# An antibody Fv against a cyanobacterial DUF2288 protein

A phenylalanine projects from a strand of the target, a DUF2288 domain-containing protein from Cyanobacteriota, and meets leucines of the antibody's heavy chain. Helices and loops around it offer a mixture of aliphatic and charged side chains.

Target sequence: MGNIHEQLLEELAEVEWSDLIPHAQRDALIVVSDSLNLIEVAEAIAGDRVAQVQNWIGEKLLEKPTQEQLSDWNSHPDNLFNTLIVQPFVLIQAVV

Starting Fv: VH: EVQLVQSGAEVKKPGASVKVSCKASGYSLFFSLMHWVRQAPGQGLEWIGGINPLFGSAVYRRKFQGRVTMTADTSTSTVYMELSSLRSEDTAVYYCARHGPRIGFDVWGQGTLVTVSS VL: DVQVTQSPSSLSASVGDRVTITCRSSQSLLLLFGINYLSWYLHKPGKAPQLLIYEASKRASGVPDRFSGSGSGTDFTLTISSLQPEDFATYYCMQSRGLPPTFGQGTKVEIK

Modelled complex:
């Protein structure tokens, strides 16, 4: 009944990479480009907006973590990410 | 109503392959993970692998690596599991299961019995 | 791989009995945002497994109140407060902390 946008704003948190590693291991991470709004992406996934999400993937604005990213982040486990959960996925965006 | 409907029972000889389908309805295949779990006679539940239809990627349990392939056809809302080089110990009921909006396998297919006998 | 171990492997009980099944994990299942990645399933011969409990303690839609889950971290419990005829089945816990997800060996609940 509540506004999904407001609910997602309340759930948004900064999270250390060390706490995200298990979700990478279960293939649940979606890396969101810094050109996108994390709440907007979460809303699109939660709302089943397939065409919009497919467009972002095709433009490489939503991706799985690359091996290079994982290697870098594993070396810096206290790096912070803006994080939202839209089960089964965990959306992450680097804190700038 | 969310449902997963699997293809029918198969009888195969050792060395053959089997391809089991799992058709999803009532939700978008893209925004869930799909898993395959089997139960051999007298045994517990065993995870085989899973597919992420969003990126088209699959991960398999090590013991099945090299002889299992999972694919998704989003145009027909169907996920497939193909298991090759069948052995008698592969006789089992095979289930597809959605990893959906909660943590756990919330929707299961009805199961597909695969019998491998000479 | 994360291992989960159930206890007991089987039990005999009568209708109306209180039944308790435990699941112990080799690693903590308490992760991001205080979520426990532990679920419980009911499985009857000839039927698909049915999700009972997710996030250790939350009942899935349509699951009767007599089923409850508790615990956090490494130790979890499924309780059936008053066993009904339809509850004679095998129960599994499953961890989904990482890949591969793993099931406990199962607990068969039989009529006494």
């Amino acid at each position: 009944m509540g506004n999904i946008h407001e609910q997602l704003l309340e759930e948004l948190a900064e999270v250390e990479w060390s706490d995200l590693i298990p979700h990478a291991q279960r293939d649940a991470l979606i890396v969101v480009s810094d050109s996108l709004n994390l709440i907007e992406v979460a809303e699109a996934i939660a709302g089943d907006r397939v065409a919009q999400v497919q467009n972002w993937i095709g433009e490489k604005l939503l991706e799985k973590p690359t091996q290079e990213q994982l290697s870098d982040w594993n070396s810096h486990p206290d790096n912070l990410f803006n994080t939202l959960i839209v089960q089964p996925f965990v959306l992450i965006q680097a804190v700038v | 109503e969310v449902q997963l409907v699997q293809s029918g029972a198969e009888v195969k000889k050792p060395g053959a392959s089997v391809k089991v389908s799992c058709k999803a309805s009532g939700y978008s295949l893209f925004f869930s993970l799909m898993h395959w779990v089997r139960q051999a006679p007298g045994q517990g539940l065993e995870w085989i692998g899973g597919i992420n239809p969003l990126f088209g990627s699959a991960v398999y349990r090590r013991k099945f690596q090299g002889r299992v392939t999972m694919t998704a056809d989003t145009s027909t809302s169907t996920v497939y599991m193909e298991l090759s080089s069948l052995r008698s110990e592969d006789t089992a009921v095979y289930y597809c299961a959605r990893h959906g909006p909660r943590i756990g396998f919330d929707v299961w297919g009805q199961g597909t019995l695969v019998t491998v006998s000479s | 791989d994360v291992q989960v171990t159930q206890s007991p492997s089987s039990l005999s009980a009568s209708v109306g009995d209180r039944v308790t099944i435990t699941c112990r994990s080799s690693q903590s299942l308490l992760l991001l945002f205080g979520i426990n990645y532990l679920s419980w399933y009911l499985h009857k011969p000839g039927k698909a497994p049915q999700l009972l409990i997710y996030e250790a303690s939350k009942r899935a839609s349509g699951v009767p109140d007599r089923f409850s889950g508790s615990g956090s971290g490494t130790d979890f419990t499924l309780t059936i407060s008053s066993l009904q005829p339809e509850d004679f089945a095998t129960y599994y816990c499953m961890q989904s902390r990482g890949l591969p997800p793993t099931f406990g060996q199962g607990t068969k609940v039989e009529i006494k």

That phenylalanine is target F89. Numbering runs sequentially along each chain, and antibody residues are marked heavy or light. Every structure and binding outcome here is a computational prediction, and none comes from an assay. Each variant is built on, and compared with, the best design so far.

## Heavy CDR2 and the CDR3 loops

Heavy F55->G is predicted to diminish binding, so the starting design stays. The phenylalanine lies against target I30, I57, L62, E63 and K64, whereas glycine makes no lasting contact. Removing the ring presumably leaves this largely hydrophobic patch uncovered.

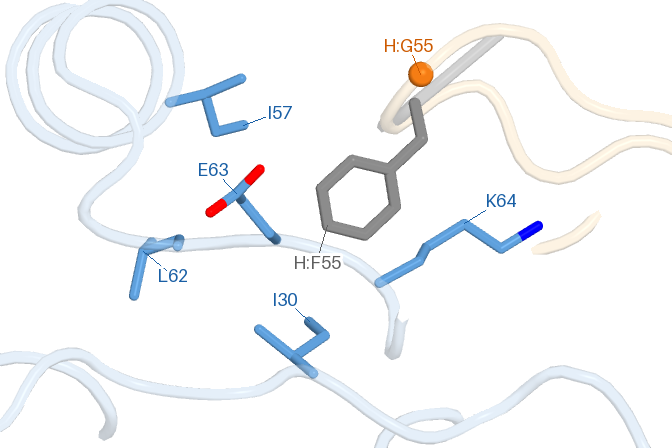
Heavy F55->G beside target I30, I57, L62, E63 and K64, with the old side chain gray, the new residue orange and the target blue. Each close-up shows one of several predicted models, with close polar atoms joined by dashes; the text counts only contacts that most of the models share.

Heavy P101->S is computed to be favorable and is carried forward. Both residues only graze target Q87, and packing on target F89 and P22 is lost elsewhere, so the contacts do not explain the gain. Perhaps the loop settles better without proline's backbone constraint.

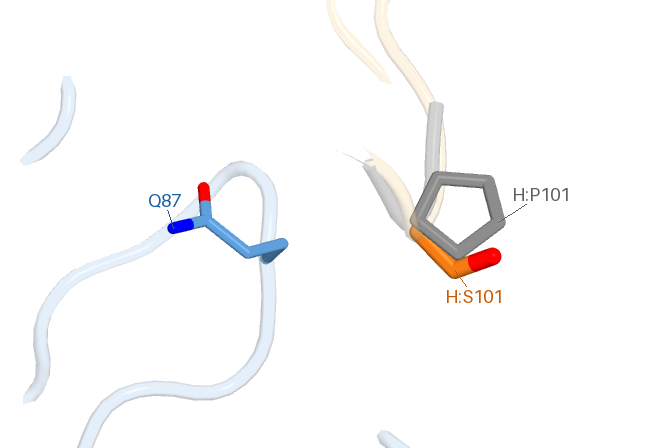
Heavy P101->S near target Q87.

Light L99->F is predicted to boost binding and is also kept. Either side chain rests on target Q25 and R26, but a flat ring may cover these long side chains better. Meanwhile heavy F31 reaches target F89, and heavy V59 settles against target R26 and D27.

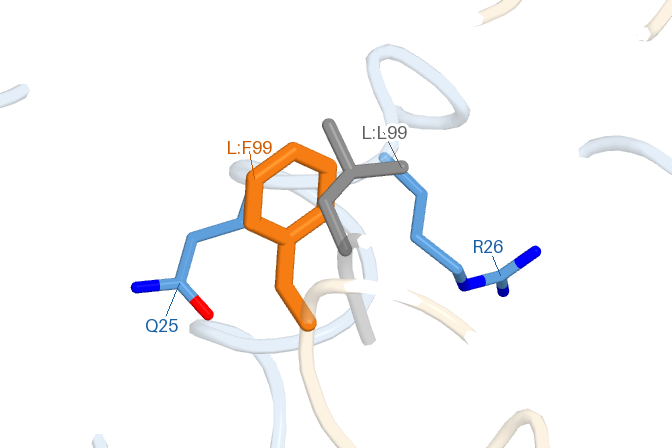
Light L99->F against target Q25 and R26.

## Heavy CDR1 and the surface around target V50

With heavy F31->Q, predicted affinity is lower. The ring spans target I45, D48, R49, V50, V53 and F89, and glutamine retains only D48. A polar amide seems a poor substitute on so nonpolar a surface.

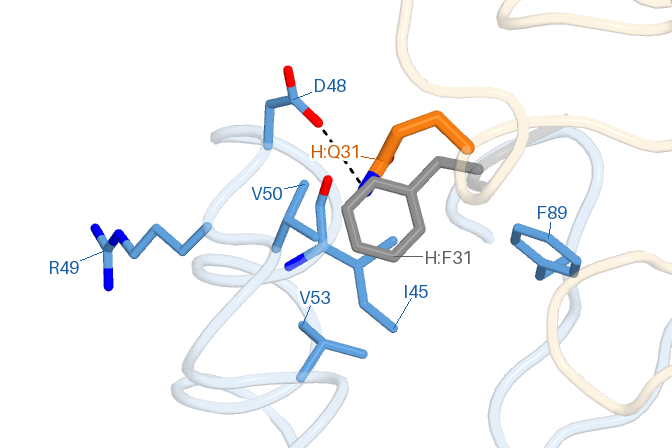
Heavy F31->Q among target I45, D48, R49, V50, V53 and F89.

Heavy F31->W/I103->T leaves predicted binding about level and is not kept. Tryptophan still covers target I45, V50 and V53, gives up R49 and F89, and hydrogen-bonds to D48. Heavy 103 stays at the fringe of target Q87. A larger aromatic appears tolerable, at least in this pairing.

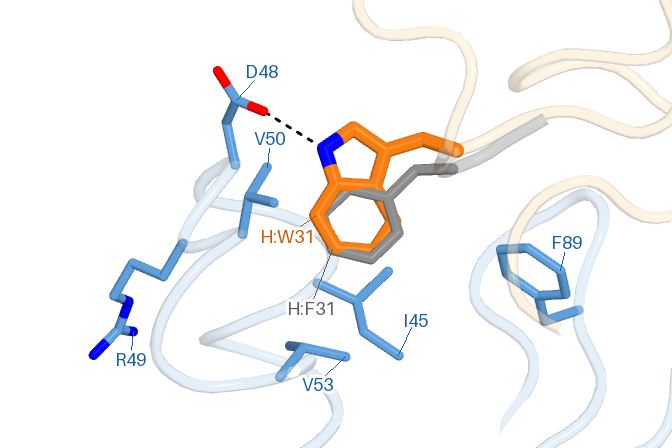
Heavy F31->W with target I45, D48, V50, V53 and F89.

## Around target R26, D27 and Q87

Heavy N52->M/S101->G is computed to be unfavorable. Asparagine hydrogen-bonds to the backbone of target D27, while methionine only packs against D27 and F89. Heavy S57 also shifts its hydrogen bond from target D27 to K64. Losing these bonds to D27 may be the cost, though glycine could also loosen heavy CDR3.

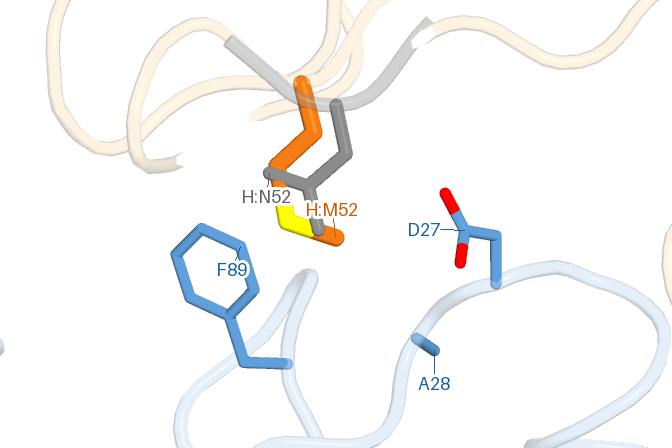
Heavy N52->M beside target D27, A28 and F89.

Heavy G100->F/light F99->H is far less likely to bind, by the model. Histidine holds target Q25 but lets go of R26, which heavy V59 also leaves. The phenylalanine at heavy 100 adds bulk yet, like glycine, only skims target Q87 and P88. Either substitution could be responsible.

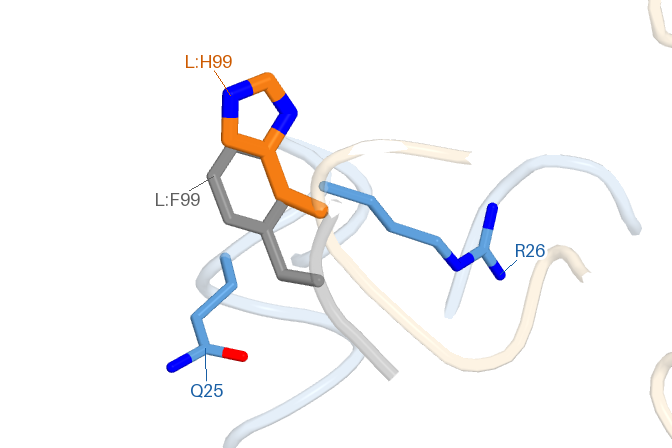
Light F99->H with target Q25 and R26.

Heavy S101->L makes little difference to predicted affinity, so serine stays. Leucine remains at the edge of target Q87, apparently burying little of its extra surface. A new hydrogen bond from light Y37 to target H23 brings no evident benefit.

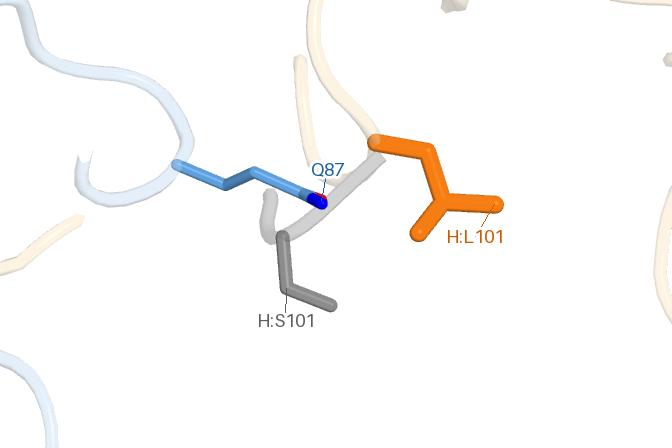
Heavy S101->L near target Q87.

Heavy N52->R/G100->F is predicted to diminish binding sharply. The arginine looks well placed, with a salt bridge to target D27, hydrogen bonds to the D27 and L29 backbone, and packing on A28 and F89. Heavy F100, however, finds no stable partner on the target, and heavy V59 again leaves target R26. Both variants carrying heavy F100 fare very badly, which suggests the loop needs glycine there, although that substitution is never made alone.

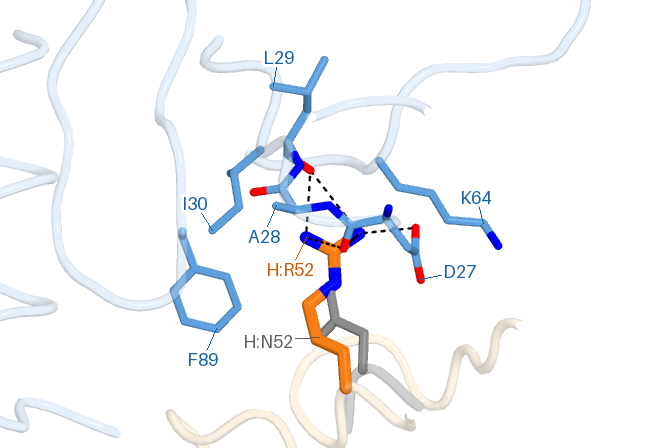
Heavy N52->R among target D27, A28, L29 and F89.

Predicted affinity is lower for heavy V59->A/S101->L. Alanine loses valine's packing on target R26 and D27. Leucine now nestles against target H23, I85, P88 and V90, and its backbone hydrogen-bonds to Q87, without making up the difference. Since leucine alone is neutral, the shortened heavy 59 is the likelier cause.

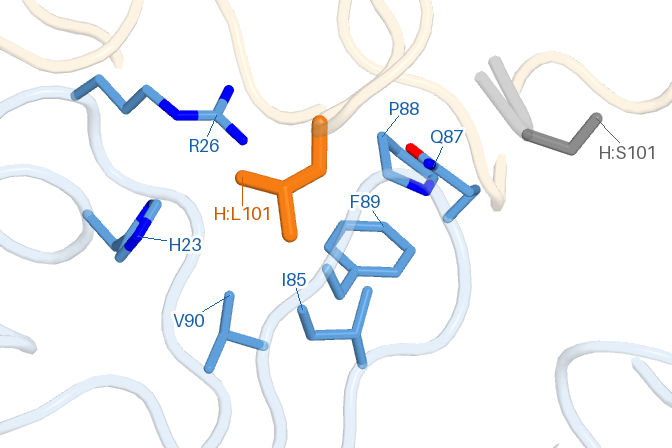
Heavy S101->L near target H23, I85, Q87, P88 and V90, with the old binder laid onto the new pose.

## Light CDR1 and the target strands

Light L32->Y is computed to be roughly neutral and is not adopted. Tyrosine keeps target V15 and I85 but exchanges L20 and H23 for D19. The ring seems to redistribute the packing without improving it.

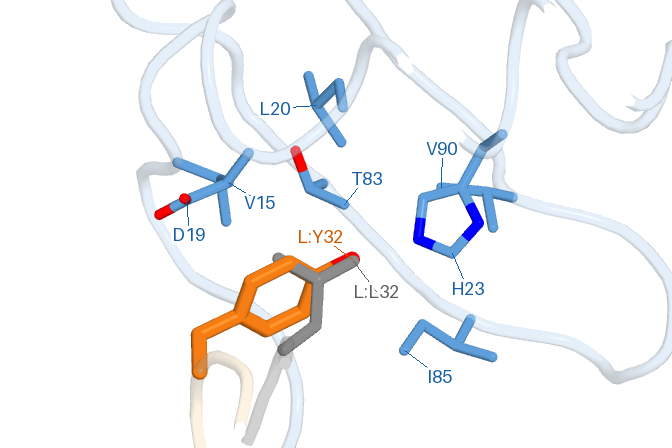
Light L32->Y among target V15, D19, L20, H23 and I85.

Heavy S101->E/light L32->I is more likely to bind, by the model, and becomes the best design so far. Isoleucine touches target V15, D19 and I85, as tyrosine does, while glutamate merely brushes target Q87. These contacts do not account for the gain, and neither substitution can be credited alone.

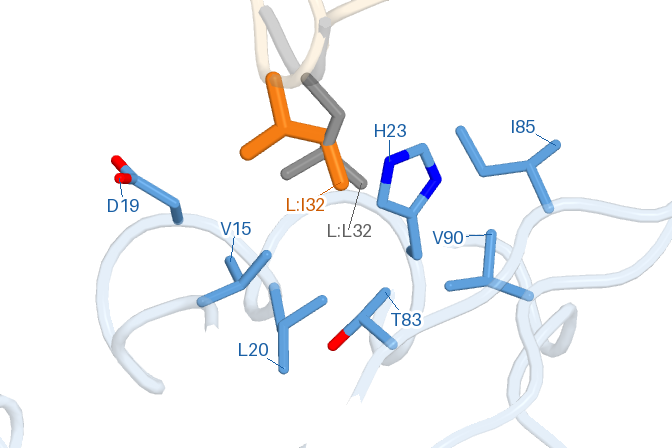
Light L32->I with target V15, D19, L20, H23 and I85.

With light F33->Y, predicted affinity is essentially unchanged, and phenylalanine stays. Tyrosine still lies on target A13 and I85 and hydrogen-bonds to the backbone of E11 and T83, but no longer packs against V15 or T83. The bonds may only repay the lost packing and the cost of stripping water from the hydroxyl.

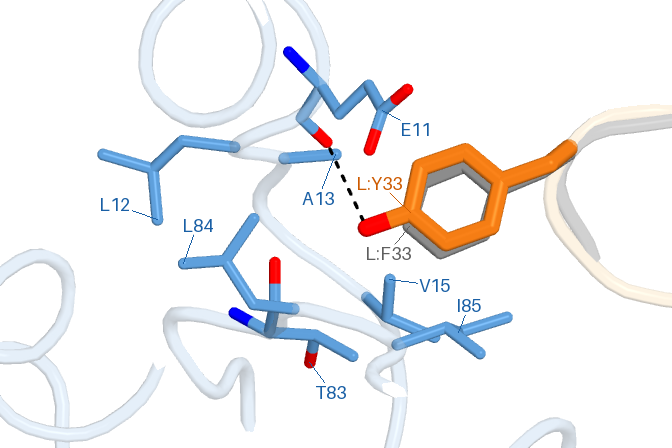
Light F33->Y beside target E11, A13, V15, T83 and I85.

Light L31->Y/F99->M is about as likely to bind, by the model, and is set aside. Tyrosine keeps target P22, leaves H23 and hydrogen-bonds to the D19 backbone. Methionine preserves packing on target Q25 and R26, although the backbones of light S96 and R97 lose their bonds to that arginine. Gains and losses may cancel.

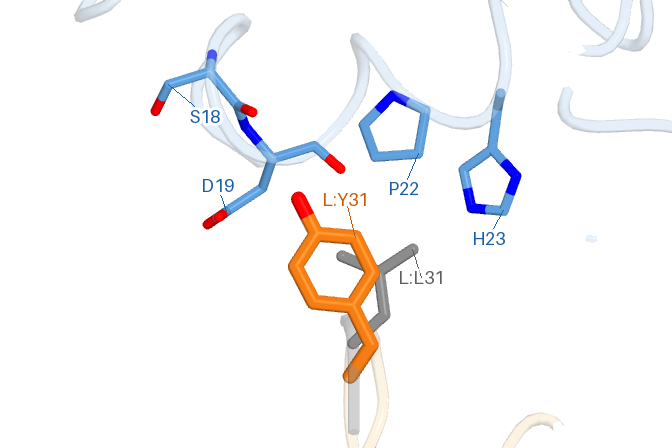
Light L31->Y near target S18, D19, P22 and H23.

## The target stretch from H23 to D27

Heavy S57->G is computed to be unfavorable. Serine hydrogen-bonds to target D27 and leans on K64, whereas glycine scarcely reaches either. Heavy V59 also slips off target D27. The hydroxyl probably helps hold heavy CDR2 against this loop.

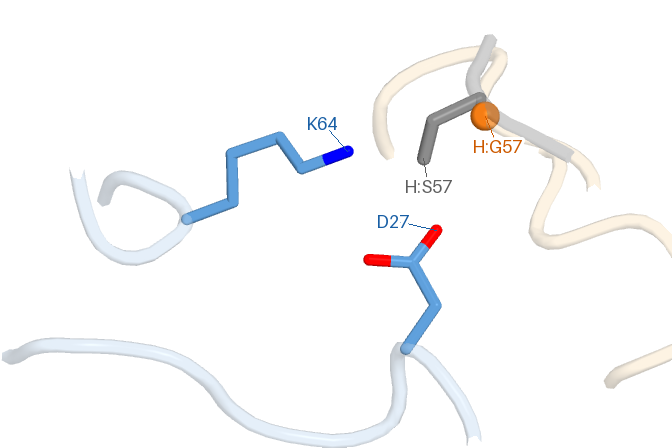
Heavy S57->G with target D27 and K64.

Heavy H99->F/light I32->L is predicted to boost binding, and both substitutions are kept. Heavy 99 trades a hydrogen bond to target Q87 and packing on P88 for packing on R26. The restored leucine regains target H23 and leaves I85. Hydrogen bonds also appear from heavy E101 to target H23 and from heavy S28 to target D48. An aromatic face against arginine is plausibly helpful, but its share cannot be separated out.

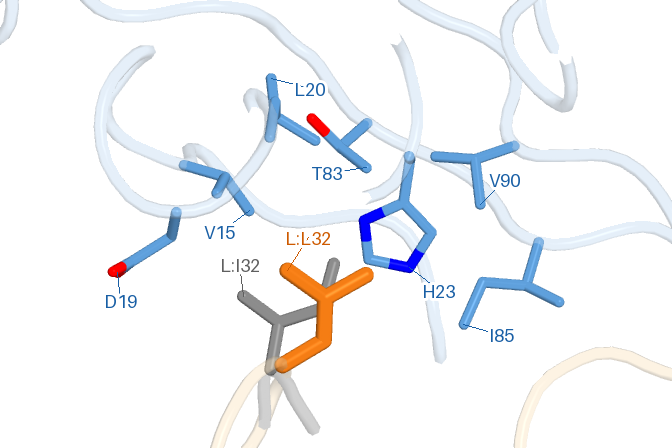
Light I32->L among target V15, D19, H23 and I85.

Light Y37->G lowers predicted affinity, so tyrosine stays. Its ring makes only glancing contact with target H23 and R26, and glycine makes none that lasts. Yet light L31 loses target D19 and P22, and heavy E101 loses target I85. The tyrosine may act as a prop for neighboring loops.

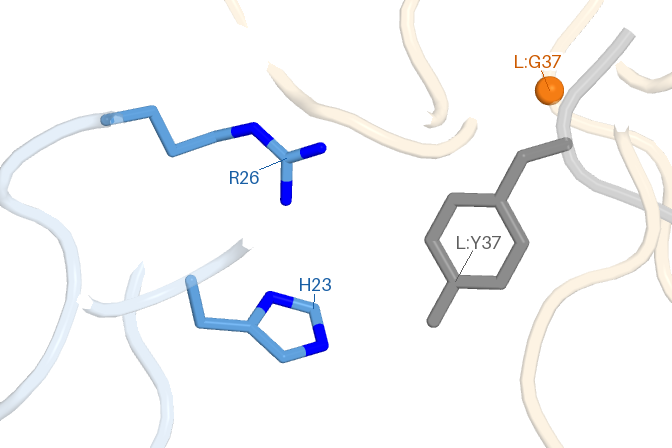
Light Y37->G near target H23 and R26.

## The whole interface

The overall best design differs from the start by heavy H99->F/heavy P101->E/light L99->F. Its predicted affinity is much higher, and its interface is modelled with confidence.

Final Fv: VH: EVQLVQSGAEVKKPGASVKVSCKASGYSLFFSLMHWVRQAPGQGLEWIGGINPLFGSAVYRRKFQGRVTMTADTSTSTVYMELSSLRSEDTAVYYCARFGERIGFDVWGQGTLVTVSS VL: DVQVTQSPSSLSASVGDRVTITCRSSQSLLLLFGINYLSWYLHKPGKAPQLLIYEASKRASGVPDRFSGSGSGTDFTLTISSLQPEDFATYYCMQSRGFPPTFGQGTKVEIK

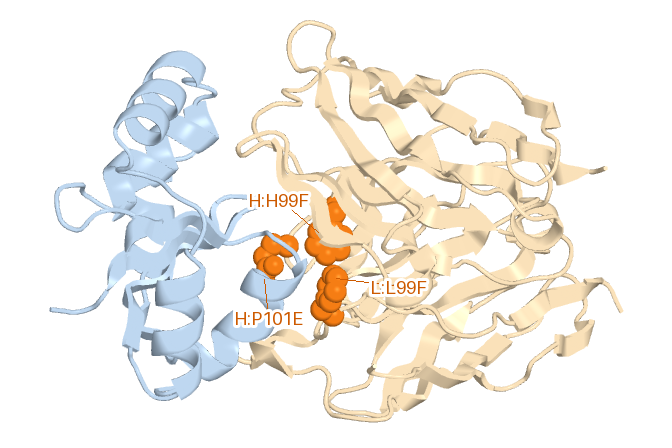
The final complex, with the target pale blue, the binder pale orange and side chains that differ from the start as orange spheres.

The predictions favor aromatic side chains on the target's hydrophobic patches: heavy F31 over target I45, V50 and V53, and heavy F55 over target I30, I57 and L62. At target D27, they favor compact hydrogen-bonding residues, heavy N52 and S57.

They also favor surrounding target R26. In the final model, heavy V59 and the phenylalanines at heavy 99 and light 99 pack against it, the light CDR3 backbone hydrogen-bonds to it, and heavy E101 supplies a salt bridge. Light 31 to 33 are more forgiving, accepting the aliphatic and aromatic side chains tried.

By these predictions, a designer should avoid glycine at heavy 55, heavy 57 or light 37, and glutamine at heavy 31. Bulk at heavy 100, longer side chains at heavy 52, alanine at heavy 59 and histidine at light 99 are also suspect, though each appears only in paired substitutions.